# Mutating a nanobody against NADH-quinone oxidoreductase

The target is NADH-quinone oxidoreductase from Bacteroidota, possibly a single domain of it.

Target sequence: MLNRQELTDIIRAIEPEAQFPEGTQLIEVVVPSEKLFALVEKLKSEPTTAFDYLVDETAVDFLTHMTMVYHLDSTKYRHLIVLKTMLTDRETPAIDSLTSLYPTAEFFEREVFDLFGIRFNNHPNLKRLYMEDDYGYPLRKDFRDEINIIER

Starting nanobody, numbered sequentially along the chain: QVQLQESGGGLVQAGGSLRLSCAASGRTFSIKSMGWFRQAPGKEREFVTAIFALSGGTNYADSVKGRFTISRDNAKNTAYLQMNSLKPEDTAVYYCAGRVILRGGDLVSSLYWGQGTQVTVSS

Computed backbone of the complex, before any changes:
Amino acid sequence: MLNRQELTDIIRAIEPEAQFPEGTQLIEVVVPSEKLFALVEKLKSEPTTAFDYLVDETAVDFLTHMTMVYHLDSTKYRHLIVLKTMLTDRETPAIDSLTSLYPTAEFFEREVFDLFGIRFNNHPNLKRLYMEDDYGYPLRKDFRDEINIIER
Amino acid sequence: QVQLQESGGGLVQAGGSLRLSCAASGRTFSIKSMGWFRQAPGKEREFVTAIFALSGGTNYADSVKGRFTISRDNAKNTAYLQMNSLKPEDTAVYYCAGRVILRGGDLVSSLYWGQGTQVTVSS
């Protein structure tokens, strides 16, 4: 297992714009949304990182922006990291799909789309999972009716 | 902290049935969805089915539609997977997953995984 400094050095060499917030339990990596796919692709294919396991792909709504959150691990090295990227366009939030890299992303991204309304470019079958087409996005922070029903 | 515990796996002949259970426990959480994934040796983990807690809306992978049924007991925070007409291709470790919202002022969701239960379908 690479230590925190070794792993962050490798990631920074791949993506110089990566930021590494301090004081976190897991290594957190923040990148511009347009750089996310290329970084993940290299982290998966690079033998020293070998991030072959997408543990989770989800989102958080902070009202001013949404943040995509990815938990990536290596079944070989067991060095779990958290990748984050901000989506500043709340009207048409979008990011490139990871379905070409991880089969489980197909489900995770449909779930995020269904619950937050974030679209995923190049997703082979992006449609709602649980909700009717006209229903709102229940995990958005400003969704009143769905939040009230769920939180009951 | 949320914990998921699967049960009900085992060995069964082709054409047979099994029922898996996944019980969620812990403090200060709301489960929004529960589901099942599976992983056969040498293959990547794949989606099987999921259910949204309040609406009861479900989704199934094409490979299991008509044979598998997910249900949930909201009072027990438990999901069930009824597997009928089992095929050798269904042999895998079956993992429960739960999408949980933790209390804390933000609608931050986290995915929790169980440890897995082996299902083996012999011909």

The structures here are computed, and every binding outcome is inferred from them rather than measured.

## S55I, N59D and S109V

Does the S55I, N59D and S109V candidate hold on to the target more tightly? Seemingly not; its predicted grip loosens, and the starting design remains the running best.

In the starting nanobody, CDR2's S55 grazes target Y130, its N59 rests against target L129, and CDR3's S109 hydrogen-bonds to target T58. Valine has no hydroxyl for that bond, and aspartate brings charge beside a leucine. Either could be costly, but the mutations come together and the candidate has no reliable modelled pose.

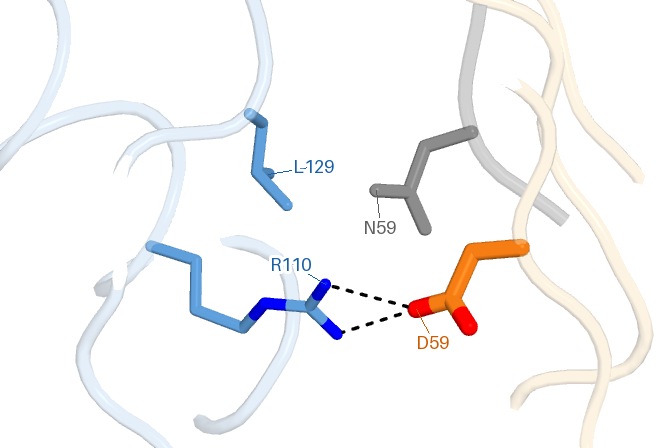
N59D near target R110 and L129, with the old side chain gray, the new one orange and target residues blue. Here and below, any dashes link polar atoms that lie close in one sampled model; the text counts only contacts that most of the models share.

## S55T

Is S55T tolerated without loss of affinity? Yes, and predicted affinity even improves, making this the running best.

Threonine keeps serine's hydroxyl and adds a methyl group. The CDR2 residue trades a glancing contact with target Y130 for one with target M131, too little change to explain the gain.

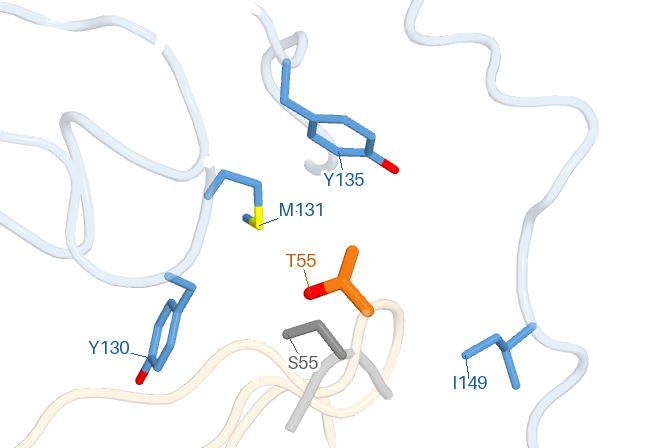
S55T with target Y130, M131, Y135 and I149.

## L111T

Does L111T tend to improve or spoil binding? It is predicted to spoil it badly, so leucine stays.

Binder L111, in CDR3, lies against target D56 and F108 and hydrogen-bonds to D56 through its backbone. The candidate finds no convincing pose. Threonine is shorter and more polar, so it probably cannot supply the hydrophobic bulk that suits the F108 ring.

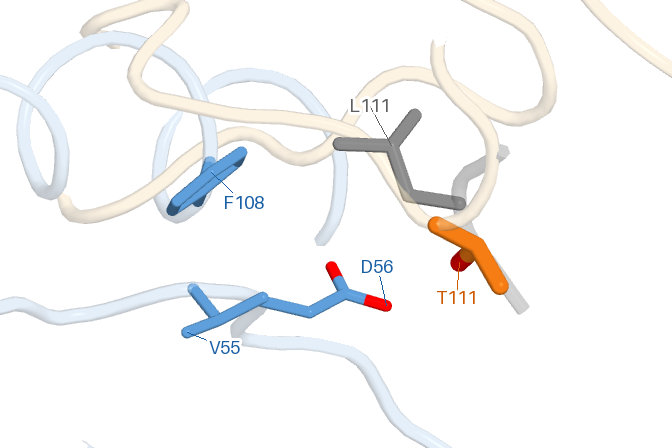
L111T laid onto the earlier design's pose, with target V55, D56 and F108.

## G105E

Does G105E compromise binding? No, predicted binding is intact and about the same, so the running best stands.

Neither glycine nor glutamate at this CDR3 position keeps a steady contact with the target, which may be why the added charge matters so little.

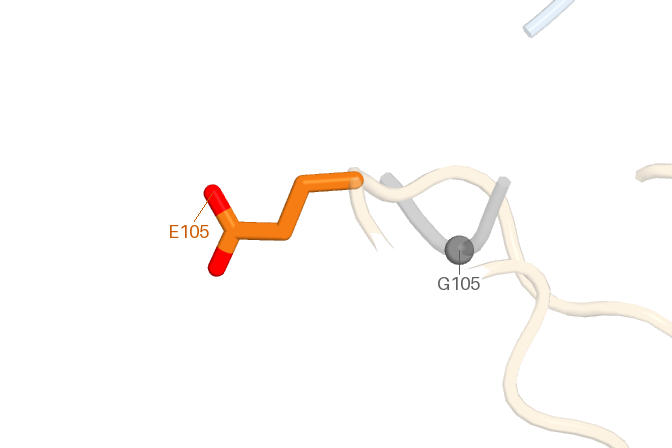
G105E, with the old binder laid onto the new pose and no target residue close enough to draw.

## F52I, L54Y and L111S

In what direction, if any, would F52I, L54Y and L111S move binding? Steeply downward, by prediction, and none is kept.

In CDR2, F52 nestles against target L115, Y130 and M131, while L54 meets target N148 and I149. No trustworthy pose emerges after the mutations. Serine, like threonine before it, removes the hydrophobic side chain that binder L111 sets against target F108. That could be enough, though the CDR2 mutations may contribute.

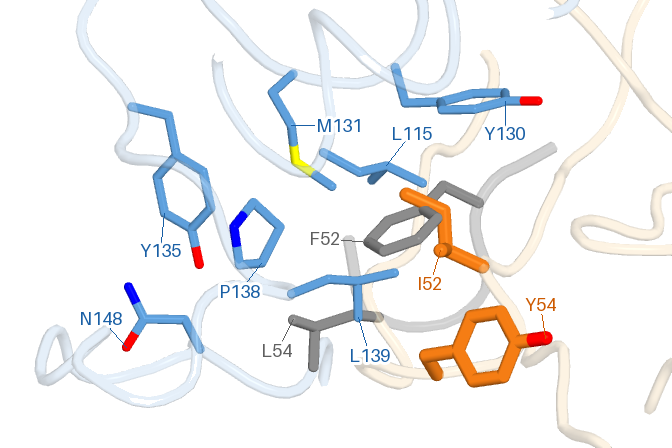
F52I and L54Y with nearby target residues, including L115, Y130, M131 and N148.

## K32Y, A53I and G105E

Do K32Y, A53I and G105E give a tighter hold on the target? Seemingly yes; predicted binding improves, and all three join the running best.

In CDR1, K32 only brushes target L139. Tyrosine instead hydrogen-bonds to target E111 and lies against target L115 and I150, its hydroxyl and ring suiting a patch that is part acidic, part hydrophobic. CDR2 position 53 has no steady contact before or after, and binder E105 gains a backbone hydrogen bond to target K141. The tyrosine is a plausible contributor, especially as G105E alone did little, but no candidate isolates it.

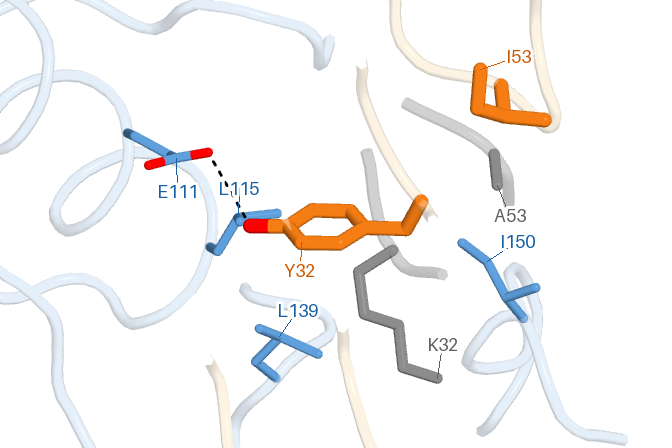
K32Y and A53I with target E111, L115, L139 and I150.

## L107I

Can the nanobody take L107I without losing affinity? No, predicted affinity falls, and the running best is unchanged.

CDR3's L107 leans on target L139, whereas isoleucine here only skims target R152. Binder L111 also loses its backbone hydrogen bond to target D56. Isoleucine branches closer to the backbone, which may shift the loop in this particular sequence.

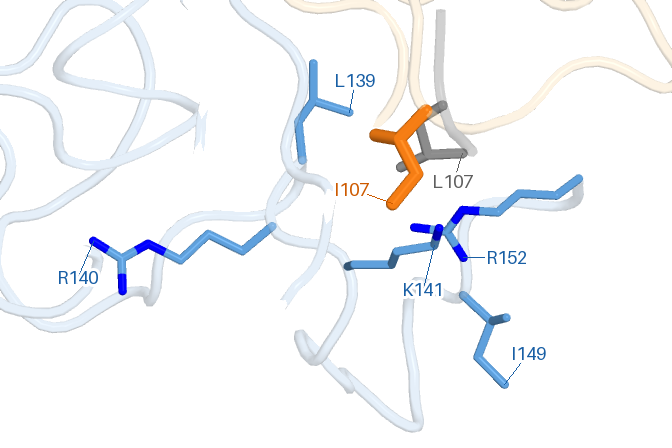
L107I with target L139, R140, K141, I149 and R152.

## L54A

Would L54A improve binding or spoil it? It is expected to improve it, and the candidate becomes the running best.

By now CDR2's L54 only grazes target N148, and alanine makes similarly light contact with target I149. The larger side chain seems dispensable, though these contacts do not show why trimming it helps.

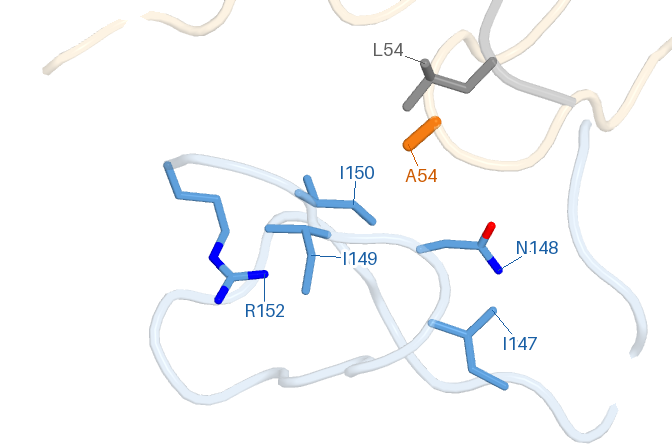
L54A beside target I147, N148, I149, I150 and R152.

## T58Y

Is binding compromised by T58Y? Yes, it is predicted to weaken, so threonine stays.

Binder T58, in CDR2, has no steady target contact. Tyrosine reaches the edge of target L129 and Y130, and binder S109 gains a hydrogen bond to the target's own T58. The contacts leave the decline unexplained: touching more of the target does not guarantee a better prediction.

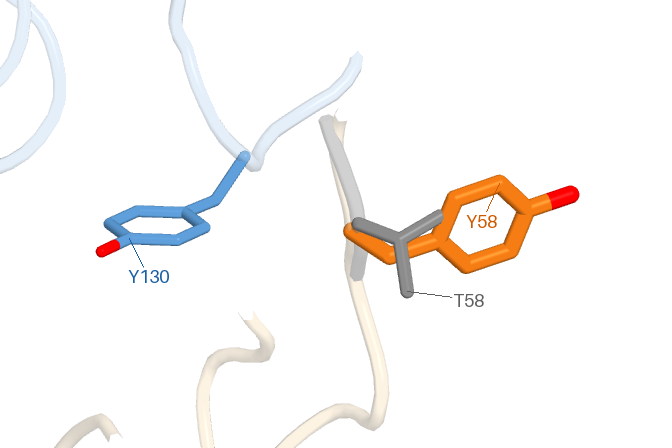
T58Y near target Y130.

## T55W and R99H

Which way, if any, would T55W and R99H move binding? Sharply downward in the prediction, and both are dropped.

CDR2's T55 has no steady contact at this stage, but CDR3's R99 forms salt bridges with target D56 and E111. Histidine is shorter and mostly uncharged at neutral pH, a poor substitute between acidic residues. Losing those bridges is a likely cause, although the candidate lacks a dependable pose and the bulky tryptophan may share the blame.

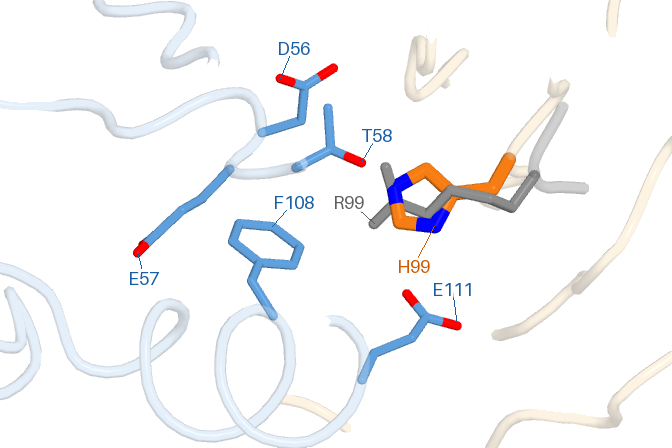
R99H with target D56, E57, T58, F108 and E111.

## S33A

Does the S33A candidate grip the target more tightly? Seemingly not; its modelled grip loosens, and serine is retained.

Both residues sit against target Y130 from CDR1, so the immediate contacts offer no explanation. Serine does hydrogen-bond to target E111 in the starting design, however, and alanine may suffer from lacking that option.

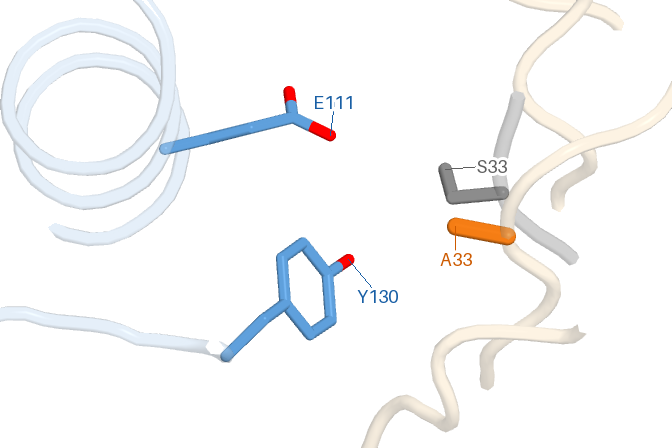
S33A with target E111 and Y130.

## F52Y, G104H and S110M

Are F52Y, G104H and S110M tolerated without loss of affinity? No, predicted affinity is lost, and none carries forward.

At CDR2 position 52, tyrosine keeps phenylalanine's contacts with target Y130 and M131 but swaps I150 for L115. In CDR3, position 104 still has no steady contact, and M110 brushes target H71 as well as the D56 that serine grazed. Binder S33 gains a hydrogen bond to target E111, and binder E105 regains its backbone bond to target K141, but binder R99 stops packing against target E111. These mixed shifts single out no one mutation.

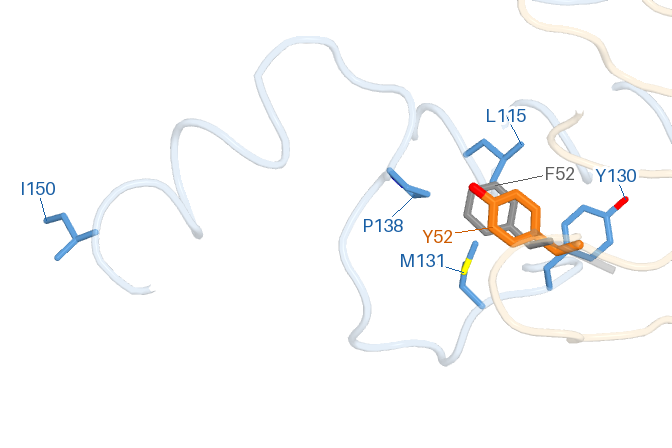
F52Y with target L115, Y130, M131, P138 and I150.

## R103P

Does R103P tend to help or harm binding? It is predicted to harm it, so arginine stays.

CDR3's R103 hydrogen-bonds to the backbone of target R152, while proline makes no lasting contact. Proline has no hydrogen-bond donor and restricts the loop's shape, and either could account for the decline.

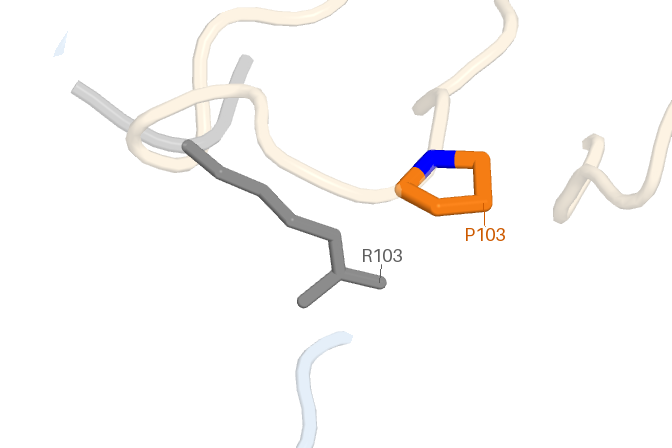
R103P, with the old binder laid onto the new pose and no target residue close enough to draw.

## R99T and L107Y

Do R99T and L107Y compromise binding? Yes, predicted binding is severely compromised, and the running best stands.

Both sit in CDR3, and the candidate yields no credible pose. L107 has no steady contact in the running best, whereas R99 bridges target D56 and E111, which short, neutral threonine cannot do. This second large fall on replacing R99 suggests the bridges matter, though each time another mutation came along.

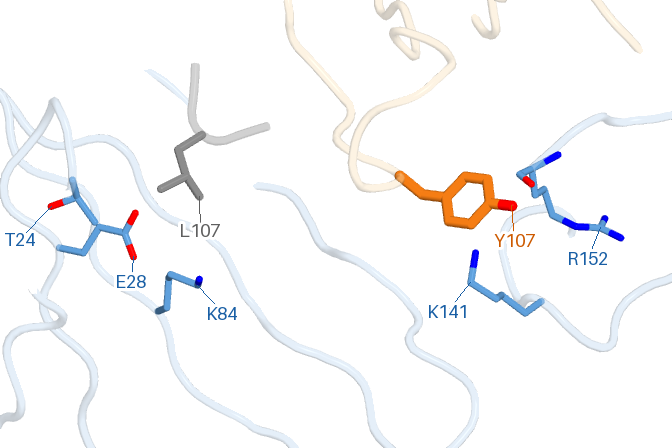
L107Y laid onto the earlier design's pose, with target T24, E28, K84, K141 and R152.

## L102V

In what direction, if any, would L102V move binding? In neither; predicted binding stays about level, and the mutation is not kept.

This CDR3 position has no steady target contact with either side chain, so the smaller hydrophobic residue probably leaves the interface much as it was.

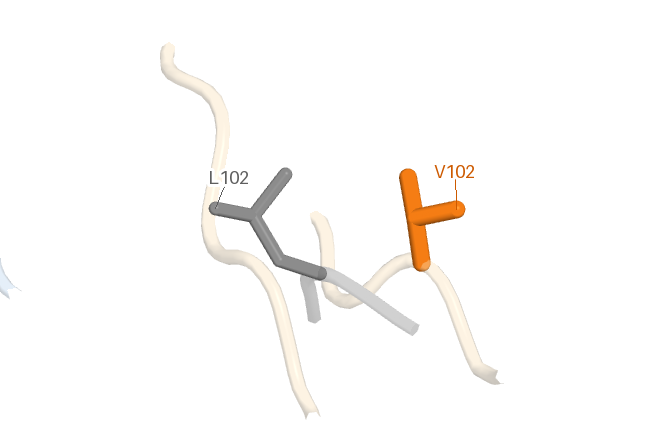
L102V, with the old binder laid onto the new pose and no target residue close enough to draw.

## L102R and L107I

Does the L102R and L107I candidate hold the target more tightly? Seemingly yes; its predicted grip strengthens, and it becomes the running best.

Binder R102 has no steady contact, like the leucine it replaces. Binder I107 now settles against target L139, a hydrophobic contact that L107 had lost. Along CDR3, E105 recovers its backbone bond to target K141, and S109 both touches and hydrogen-bonds to target T58.

L107I alone did worse earlier, before L54A and without L102R. Its effect therefore appears to depend on the surrounding sequence, and the credit cannot be divided.

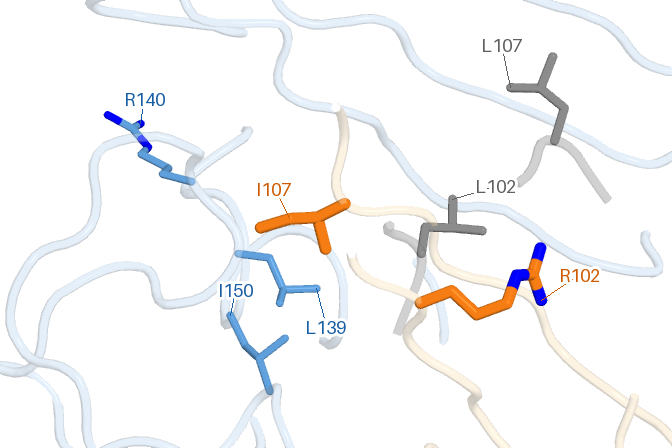
L107I and L102R, with the old binder laid onto the new pose, near target L139, R140 and I150.

## F52I

Is F52I tolerated without loss of affinity? Yes, predicted affinity is about unchanged, and with no gain the running best keeps phenylalanine.

CDR2's F52 touches target Y130, M131 and I149, while isoleucine retains only Y130. A hydrophobic contact there may suffice. This also hints that L111S or L54Y drove the earlier fall that included F52I, although the background differs.

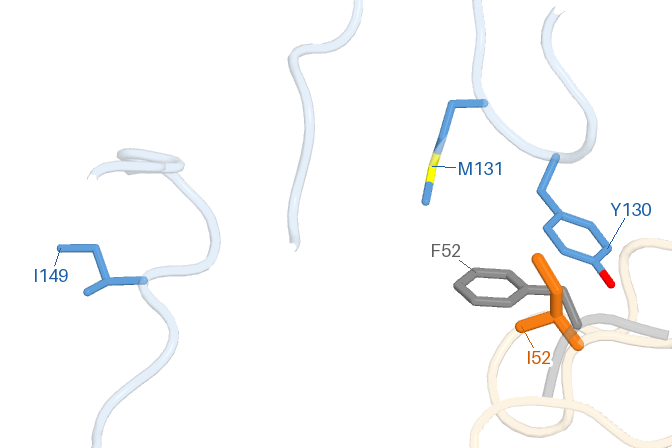
F52I with target Y130, M131 and I149.

## What this target wants from a binder

The overall best design carries K32Y, A53I, L54A, S55T, L102R, G105E and L107I. It is predicted to bind far better than the starting nanobody, with a confidently modelled interface.

Final sequence: QVQLQESGGGLVQAGGSLRLSCAASGRTFSIYSMGWFRQAPGKEREFVTAIFIATGGTNYADSVKGRFTISRDNAKNTAYLQMNSLKPEDTAVYYCAGRVIRRGEDIVSSLYWGQGTQVTVSS

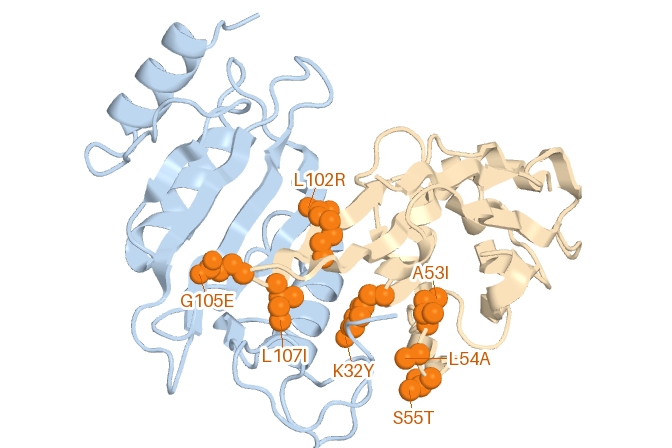
The final complex, with the target pale blue, the binder pale orange and side chains that differ from the start as orange spheres.

The predictions favor a long, positive side chain at binder position 99 to bridge target D56 and E111, and a hydrophobic leucine at 111 against target F108. Every candidate that replaces either does far worse, although only L111T is tested alone.

Around target Y130, they favor the binder's aromatic Y32, small polar S33 and a hydrophobic residue at 52, with small residues nearby at 54 and 55. In CDR3, they favor arginine over proline at 103. Binder D106 forms a salt bridge with target K141, S109 offers a hydroxyl to target T58, and I107 meets target L139, though its value depends on context.

The nanobody's framework also carries the modelled interface. Its F37 and F47 lie against target F107, E44 pairs with target K44, R45 hydrogen-bonds to target Y53, and W113 bonds to the backbone of target V55. None was mutated, so their importance is inferred from structure alone.

The predictions argue against small polar residues at binder position 111, losing the charge at 99, removing the hydroxyl at 33 and placing tyrosine at 58.